# Interface edits in an antibody Fv modelled against TsaE

The target was the tRNA threonylcarbamoyladenosine biosynthesis protein TsaE: MEIRFMLDGIQEAARQFWQAGDGAKVFAFHGAMGAGKTTFIHALCAVKGVTSTVGSPTFSIINEYVWPGGSMFHIDLYRLKGEEEAIQAGVEDCLYSGNICLVEWPERAEGIFPDGTVPVFISAIDPQTRVLRIGDK

The starting antibody Fv was: VH: EVKLVESGGGLVQPGGSLTLSCATSGFTSEYDQDYWVRQTPEKRLEWVAYIRPHKNRKYYSDAVKGRFTISRDNAKNTLFLQMSRLKSEDTAVYYCARFENNVMTYWGQGTSVTVSS VL: DVVMTQTPLSLPVSLGDQASISCRSSQSPLNPLSLRSVHWYLQKPGQSPKLLIYKVSNRFSGVPDRFSGSGSGTDFTLKISRVEAEDLGVYFCSQKLNSSNLTFGGGTKLEIK

Folding the sequences together gives this model.
């Protein structure tokens, strides 16, 4: 599935994302630095009705958010060097918790993911427009 | 309900080998973990090794790395611990246990391993 | 590694007394809060450990309401409001920081004085 959006359309793109990804828990976001992964993930959290954060969002590999359906984890693996570091940071526990996980830089710990993980590919068509592909390329 | 039954314990000399088995029952999700946990003669509980049932990824405590191998035969619902180069410090009751929903909810009855000359 | 310190190591009681067992984690923790928690186990004589309290304060199925758990941060407490003979044994607290960092307290033996 493919979704195109500009920054002012990001909320609507996030709503379409959740409709397409119904039933999935773990989403692995692929894309270059600056493609908009983090910005889009924040929109995904807002659309789900995140009401608060748990812990400090300023330095975590893992950020936990509370929403009406429970917990949601935003995980950024950019600075990690492999599966062992991800396990030590608690990433494995998040991925296998049954909660929604939105993961950036999944290639840093490829073997850690559940089989039901949905790959998501984000790329820039131009400076203002992003294309998001959900599932296989 | 999950039932876990360990077997294969016994007396072994230092440097010897032994393989423990754990028959498991009940439904297994990819989100579950299986552990071997041991209780020393001093009654301390220590994790030994764990595996996720469908990933065949094996993790070991520092005390046993390079000497023990955890494995699971999913078709037979059986967890194994192959122990080699056993030391007196490995003397313990060995339990298999299952983490379900991030809680170690189910424990077997244990099988005793004694490493003595 | 994290050390879970239980106090007391031995707790002699009379039947009907209230009992209180403490567990302290040597290092805090913990993000994410919903996944990292303290659990309590009872090992009766001759038996394996059995889950008693999970995620600080939730009683496992079949556990009497005389058992309660509380705590936050690094300090956790298990209370028994009126000790019965079937409550005797060794109590362990446990915390899992990650799959390779699962720790247990040293145990508290609840016994009749």
């Amino acid at each position: 599935m493919e979704i195109r959006f500009m920054l002012d359309g990001i909320q609507e793109a996030a709503r379409q994302f959740w409709q397409a990804g119904d039933g999935a828990k773990v989403f692995a976001f692929h894309g270059a630095m600056g493609a908009g992964k983090t910005t889009f993930i924040h929109a995904l959290c807002a659309v789900k009705g995140v009401t608060s954060t748990v812990g400090s969002p300023t330095f975590s590999i893992i950020n936990e958010y509370v929403w009406p359906g429970g917990s949601m984890f935003h995980i950024d693996l950019y600075r990690l060097k492999g599966e062992e570091e991800a396990i030590q940071a608690g990433v494995e526990d998040c991925l296998y918790s049954g909660n929604i996980c939105l993961v950036e830089w999944p290639e840093r710990a490829e073997g850690i993911f559940p089989d039901g993980t949905v790959p998501v590919f984000i790329s820039a068509i131009d400076p203002q427009t992003r294309v998001l592909r959900i599932g296989d390329k | 309900e999950v039932k876990l039954v360990e077997s294969g314990g016994g007396l072994v000399q230092p440097g010897g080998s032994l393989t423990l088995s754990c028959a498991t029952s009940g439904f297994t999700s990819e989100y579950d973990q299986d552990y071997w946990v041991r209780q020393t003669p001093e009654k301390r509980l220590e994790w030994v090794a764990y595996i996720r049932p469908h990933k065949n990824r094996k993790y070991y405590s520092d005390a046993v790395k390079g000497r023990f191998t955890i494995s699971r035969d999913n078709a037979k619902n059986t967890l194994f611990l192959q122990m080699s180069r056993l030391k007196s410090e490995d003397t313990a009751v060995y339990y298999c246990a299952r983490f379900e929903n991030n809680v170690m909810t189910y424990w077997g009855q244990g099988t005793s391993v004694t490493v003595s000359s | 590694d994290v050390v879970m310190t239980q106090t007391p190591l031995s707790l002699p009681v009379s039947l009907g007394d209230q009992a209180s067992i403490s567990c302290r984690s040597s290092q805090s923790p913990l993000n994410p809060l919903s996944l990292r928690s303290v659990h309590w186990y009872l090992q009766k004589p001759g038996q394996s450990p059995k889950l008693l309290i999970y995620k600080v304060s939730n009683r496992f199925s079949g556990v009497p309401d005389r058992f309660s758990g509380s705590g936050s941060g690094t300090d956790f407490t298990l209370k028994i409001s009126r000790v019965e003979a079937e409550d005797l044994g060794v109590y362990f607290c446990s915390q899992k920081l990650n799959s390779s960092n699962l720790t247990f307290g040293g145990g508290t033996k609840l016994e009749i004085k």

The site combined a helical, acidic surface around target E83, E92, D93 and Y96 with strand residues such as E64 and F73 and a loop bearing P114 and D115. CDR-H1 lay against Y96 and that loop, CDR-H2 reached from the loop to E83 and E92, CDR-L3 met the stretch from I87 to D93, and CDR-L1 extended to the strands.

Binder residues and edits are labelled VH or VL, and all other residues belong to the target. Numbering is sequential along each chain. All structures and effects on binding were computed, and none was measured. Each variant was built on, and compared with, the best design up to that point, called the working design.

## VL S34T/L97P

With VL S34T/L97P in place, recognition of the target was predicted to continue essentially unaltered. VL S34 had hydrogen-bonded to E64 on a target strand. Threonine, which also has a hydroxyl, kept that bond and added a backbone hydrogen bond and packing against the same glutamate. In CDR-L3, VL L97 had only grazed D93, and the proline likewise only grazed G90 and D93. Although VH R52 also gained a salt bridge to D93, the new contacts brought no clear advantage, and neither edit was kept.

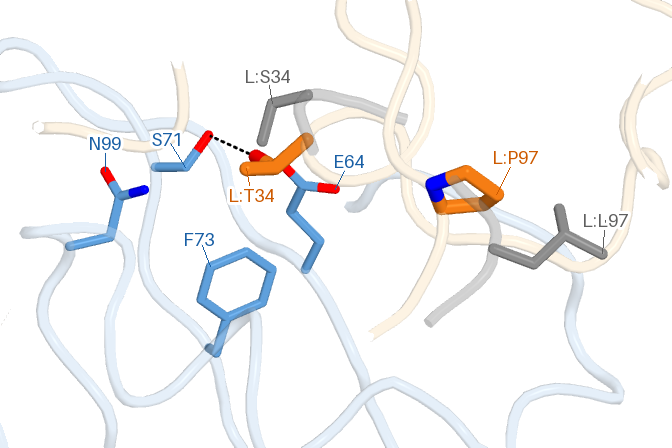
VL S34T/L97P near target E64, S71 and F73, with old side chains in gray, new ones in orange and target residues in blue. Throughout, dashed lines are the polar contacts of just the one model drawn; some don't hold up in repeat predictions, and the text doesn't count them.

## VH E30Y

The VH E30Y variant probably bound less strongly, according to the prediction. In CDR-H1, the glutamate had packed against P114 and hydrogen-bonded to the backbone of D115, despite lying near that residue's negative charge. Tyrosine removed the like-charge pairing but lost both contacts and merely rested against D115. The grip on the target loop appeared to be worth more than relief from repulsion, and VH E30 was retained.

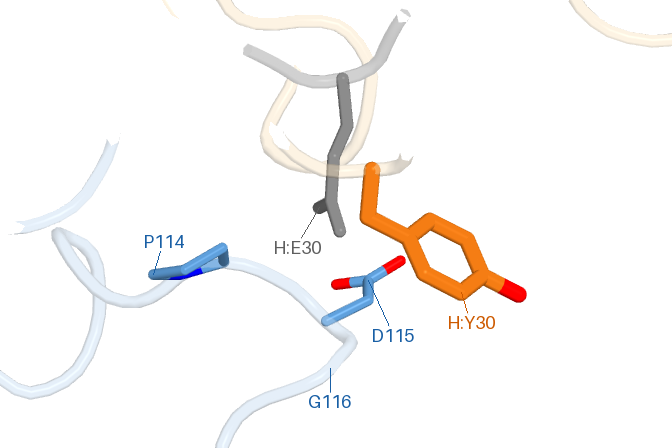
VH E30Y beside target P114, D115 and G116.

## VL L30P

Binding-wise, the VL L30P variant was predicted to be improved. Neither leucine nor proline made a lasting target contact at this CDR-L1 position, but nearby VL P32 began to pack against G55. Because proline restricts the backbone, it may have favored a loop shape that fitted the target, although the contacts could not establish this. The variant became the working design.

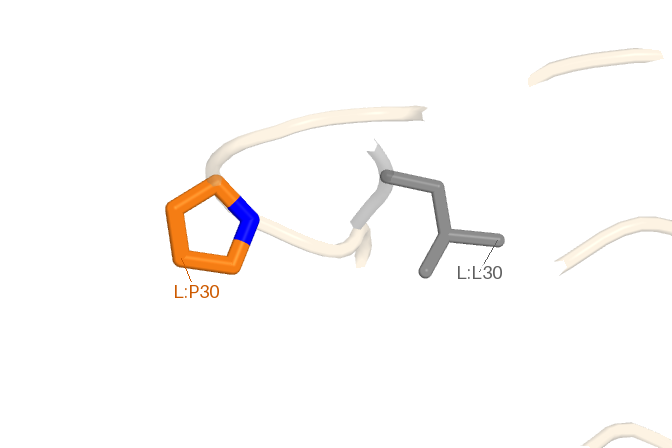
VL L30P, with the old binder laid onto the new pose and no target residue close enough to be drawn.

## VH H54S

After VH H54S, modelled recognition of the target remained about the same. The CDR-H2 histidine had made no persistent contact, whereas the smaller serine packed against Y96 and hydrogen-bonded to it. An exposed hydrogen bond often does little more than replace one with water, which may explain the lack of benefit. The edit was not carried forward.

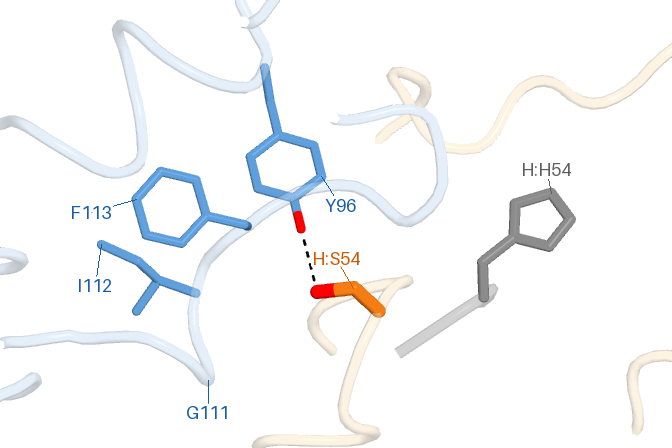
VH H54S near target Y96, G111, I112 and F113, with the old binder laid onto the new pose.

## VH Y31R

The VH Y31R variant probably bound about as strongly in the model. The CDR-H1 tyrosine had lain against Y96, G98 and P114. Arginine, whose long side chain can also pack against a ring, preserved the contacts with Y96 and G98 but not P114. Neighboring VH E30 lost a hydrogen bond to the G116 backbone. These losses were apparently tolerable, but the working design kept its tyrosine.

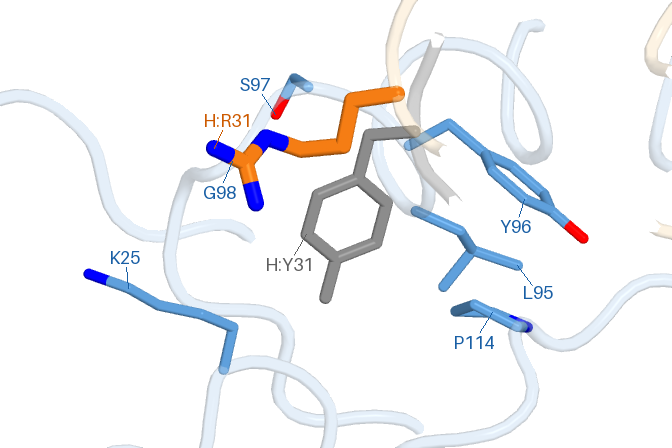
VH Y31R among target K25, Y96, G98 and P114.

## VH Y31L

In terms of predicted binding, the VH Y31L variant was essentially unchanged. Of the tyrosine's partners, the shorter leucine reached only Y96. Elsewhere, VL S99 gained a hydrogen bond to D93, while VH Y59 lost its packing and hydrogen bond with E92. Taken with the arginine variant, this suggested that the position did not need an aromatic ring, at least while contact with Y96 persisted. The edit was not kept.

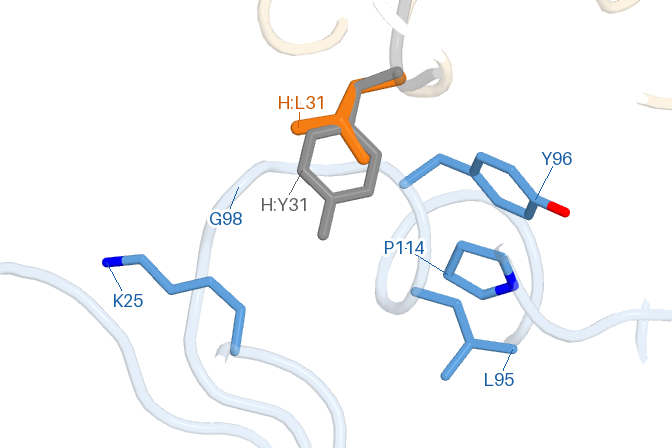
VH Y31L among target K25, Y96, G98 and P114.

## VL N31F/R36F

With VL N31F/R36F introduced, recognition of the target was predicted to deteriorate. Both original CDR-L1 residues had hydrogen-bonded to target backbone, VL N31 at I62 and VL R36 at A89. VL F31 instead spread across V54 to S56 and I62 to E64, and VL F36 lay against D93. Surrounding contacts also changed: VL P32 moved from G55 to I62 and F73, and VL L33 left I62.

Phenylalanine side chains cannot replace those hydrogen bonds, and covering acidic groups with nonpolar rings can be costly, so the broader packing may have been a poor exchange. The contribution of each edit could not be separated, and both were discarded.

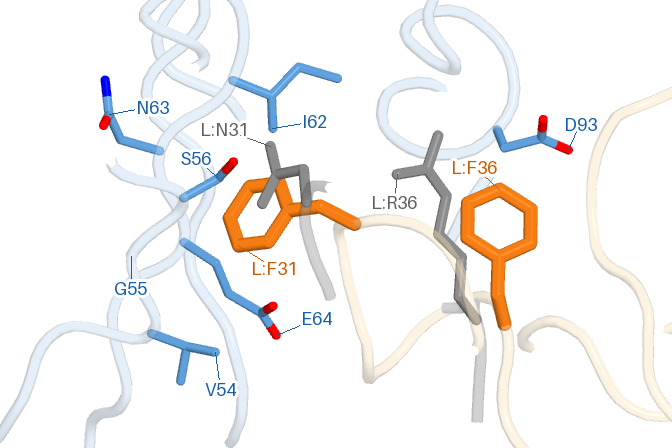
VL N31F/R36F with target V54 to S56, I62 to E64 and D93.

## VH N101Q and VL S37N

The variant combining VH N101Q and VL S37N probably bound more strongly, as computed. Neither position, in CDR-H3 and CDR-L1 respectively, held a stable target contact before or after, but the pose shifted. VH N102 gained a hydrogen bond to the D93 backbone. VL N31 moved its hydrogen bond from the backbone of I62 to that of A89 and now packed against I62, while VL P32 and VL L33 lost their contacts with G55 and I62.

The slightly larger polar side chains may have acted indirectly by reseating the loops, though neither could be credited alone. Both entered the working design.

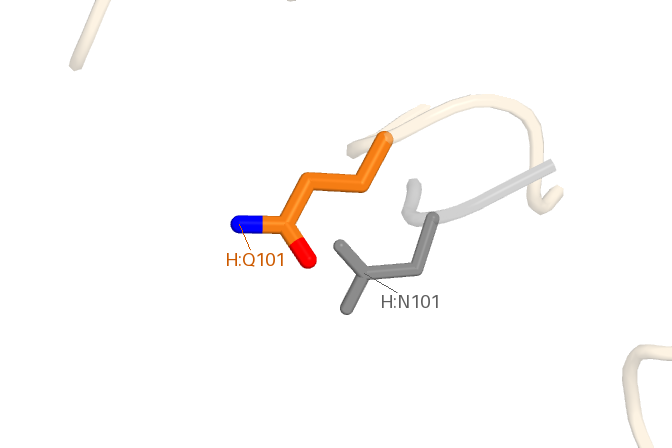
VH N101Q, with no target residue close enough to be drawn.

## VL S99Y

Binding-wise, the VL S99Y variant was expected to be impaired. The CDR-L3 serine had hydrogen-bonded to E92. Tyrosine lost that bond and lay against I87 and Q88 instead, while VL N98 stopped packing against Q88 and VL L33 against S97. Its hydroxyl, at the far end of a bulky ring, was presumably out of position to serve the carboxylate as serine's had. VL S99 was retained.

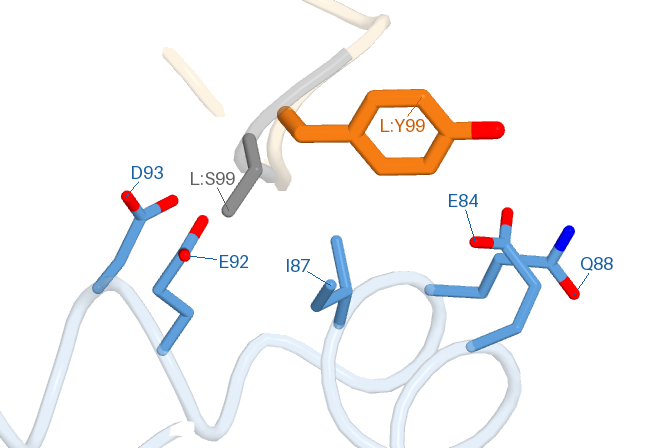
VL S99Y near target I87, Q88, E92 and D93.

## VH R52Y

Once VH R52Y was made, recognition of the target was predicted to improve. The CDR-H2 arginine had packed against E92 and Y96 and formed salt bridges with E92 and D93. Tyrosine kept the packing without the salt bridges, and the pose shifted. In CDR-L1, VL N31 traded its packing on I62 for the earlier hydrogen bond to that backbone, VL L33 returned to I62, and VL S34 gained a backbone hydrogen bond to E64. VH H54 and VH N102 lost contacts with D115 and D93, respectively.

A positive charge was thus dispensable here despite the acidic surroundings. The rigid ring may have fitted better beside Y96, or the benefit may have come from the reseated CDR-L1. The variant became the working design.

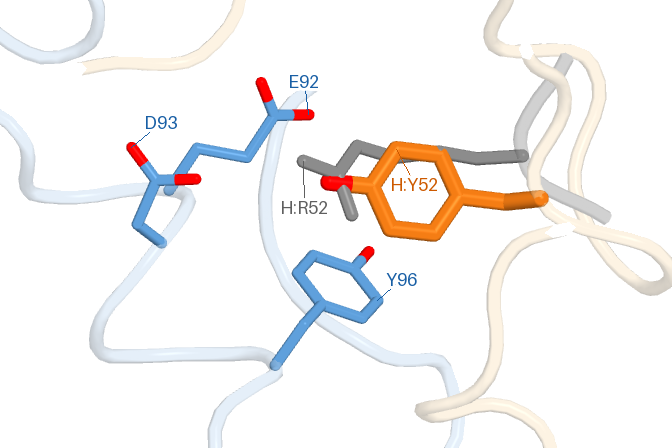
VH R52Y against target E92, D93 and Y96.

## VL L33V

The VL L33V variant probably bound about as strongly, by prediction. Leucine had packed against I62, whereas valine settled against F73, D93 and C94. VL N31 lost its hydrogen bond to I62, and VL S34 its bonds to E64. Meanwhile, VH Y52 gained a hydrogen bond to E92, and VH Q101 reached S97 and G98. The gains and losses appeared to offset one another, suggesting that CDR-L1 had more than one workable arrangement. The edit was not adopted.

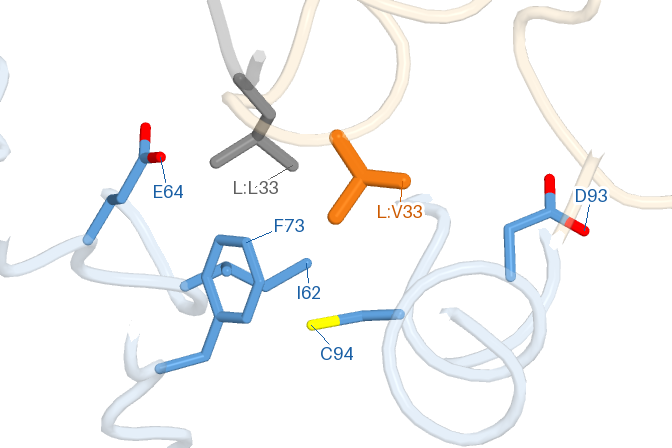
VL L33V among target I62, E64, F73, D93 and C94.

## VL S34R

As to modelled binding, the VL S34R variant was about unchanged. Serine had hydrogen-bonded to E64 through both backbone and side chain. Arginine kept the backbone bond and packed against V54 and E64, but formed no salt bridge with the glutamate. As with the earlier threonine, the position seemed to accept a larger side chain without profiting from it. VL S34 remained.

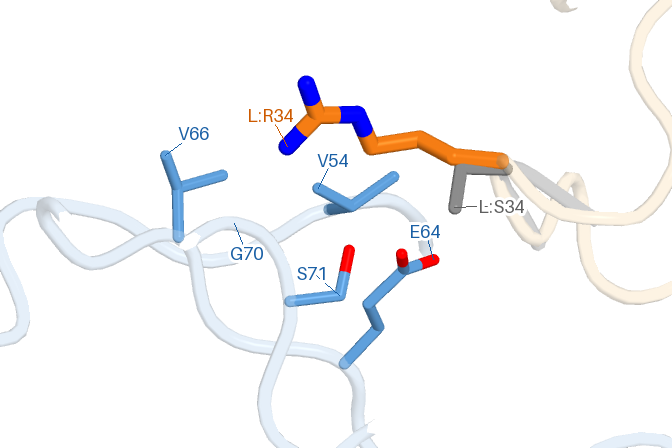
VL S34R near target V54, E64 and V66.

## VH H54S

When VH H54S was made in the updated working design, predicted recognition again continued much as before. Histidine and serine both only brushed D115, and the earlier hydrogen bond from serine to Y96 did not recur. This position appeared peripheral in either setting, and the histidine was kept.

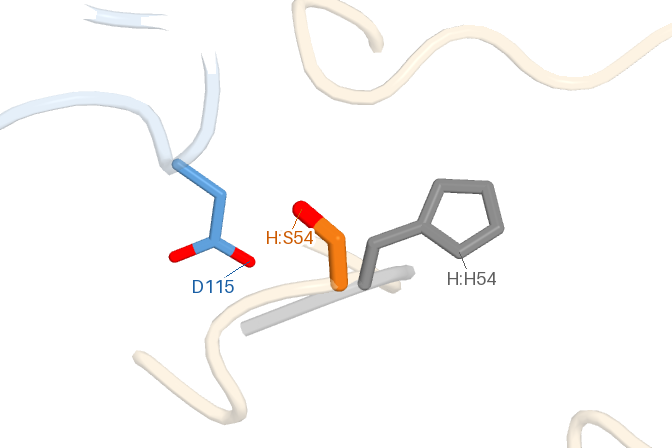
VH H54S near target D115.

## VH Y31F and VL N31S

The variant pairing VH Y31F with VL N31S probably bound as strongly in the model. Phenylalanine reproduced the tyrosine's packing against K25, Y96 and P114, so those contacts did not need the hydroxyl. VL N31 had hydrogen-bonded to S60 and the I62 backbone, whereas the shorter serine only skimmed I62 and A89. New packing of VL P32 against F73 and C94, and a backbone hydrogen bond from VL L33 to E64, may have compensated. Elsewhere, VH E30 drew back from D115 and VH N102 left S97. Neither edit was kept.

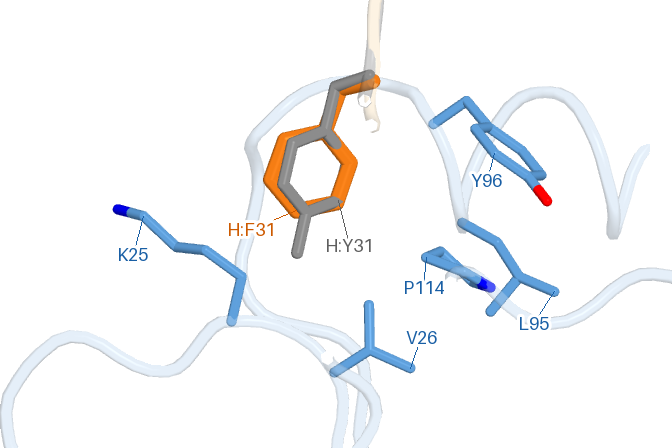
VH Y31F among target K25, Y96 and P114.

## The resulting design

The best design overall carried VH R52Y/N101Q and VL L30P/S37N. Its predicted binding was far better than that of the starting Fv, and its interface was modelled with confidence.

Its sequence was: VH: EVKLVESGGGLVQPGGSLTLSCATSGFTSEYDQDYWVRQTPEKRLEWVAYIYPHKNRKYYSDAVKGRFTISRDNAKNTLFLQMSRLKSEDTAVYYCARFEQNVMTYWGQGTSVTVSS VL: DVVMTQTPLSLPVSLGDQASISCRSSQSPPNPLSLRNVHWYLQKPGQSPKLLIYKVSNRFSGVPDRFSGSGSGTDFTLKISRVEAEDLGVYFCSQKLNSSNLTFGGGTKLEIK

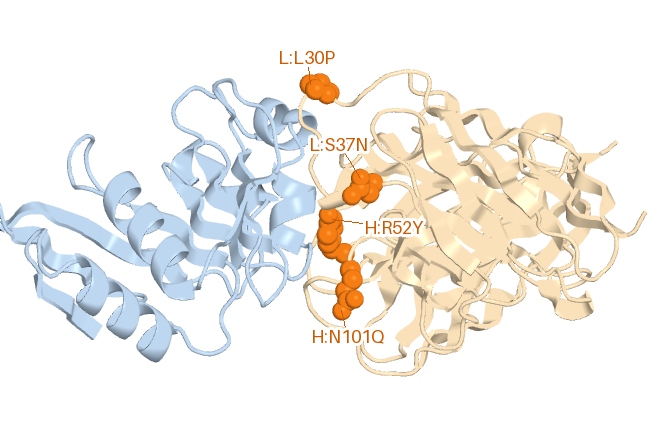
The whole final complex, with the target in pale blue, the binder in pale orange and side chains that differ from the start as orange spheres.

## What the predictions favored at this site

The predictions favored a binder that combined polar contacts to the acidic patch with packing on Y96. Tyrosine at VH 52 suited E92 and Y96 better than arginine did, and the small hydroxyl side chain of VL S99 suited E92. VH E30 held the backbone of the loop around D115 despite its charge. VH 31 packed on Y96 whether aromatic, aliphatic or basic.

Positions that were never edited also carried the modelled interface. Salt bridges ran from VH K55 to D115, from VH R57 to E83 and E92, and from VL K96 to D93. VH Y59 and VL N98 hydrogen-bonded to E92 and Q88, and VL L35 supplied nonpolar packing against F73 and C94.

In CDR-L1, polar residues at VL 31 and VL 36 were preferred to a pair of phenylalanines, while VL 33 and VL 34 were more permissive. Proline at VL 30, and the combination of VH Q101 with VL N37, were favored without direct contact, possibly through loop shape. The main change to avoid was putting an aromatic ring in place of the hydrogen-bonding side chain at VH 30, at VL 99, or at VL 31 and VL 36 together.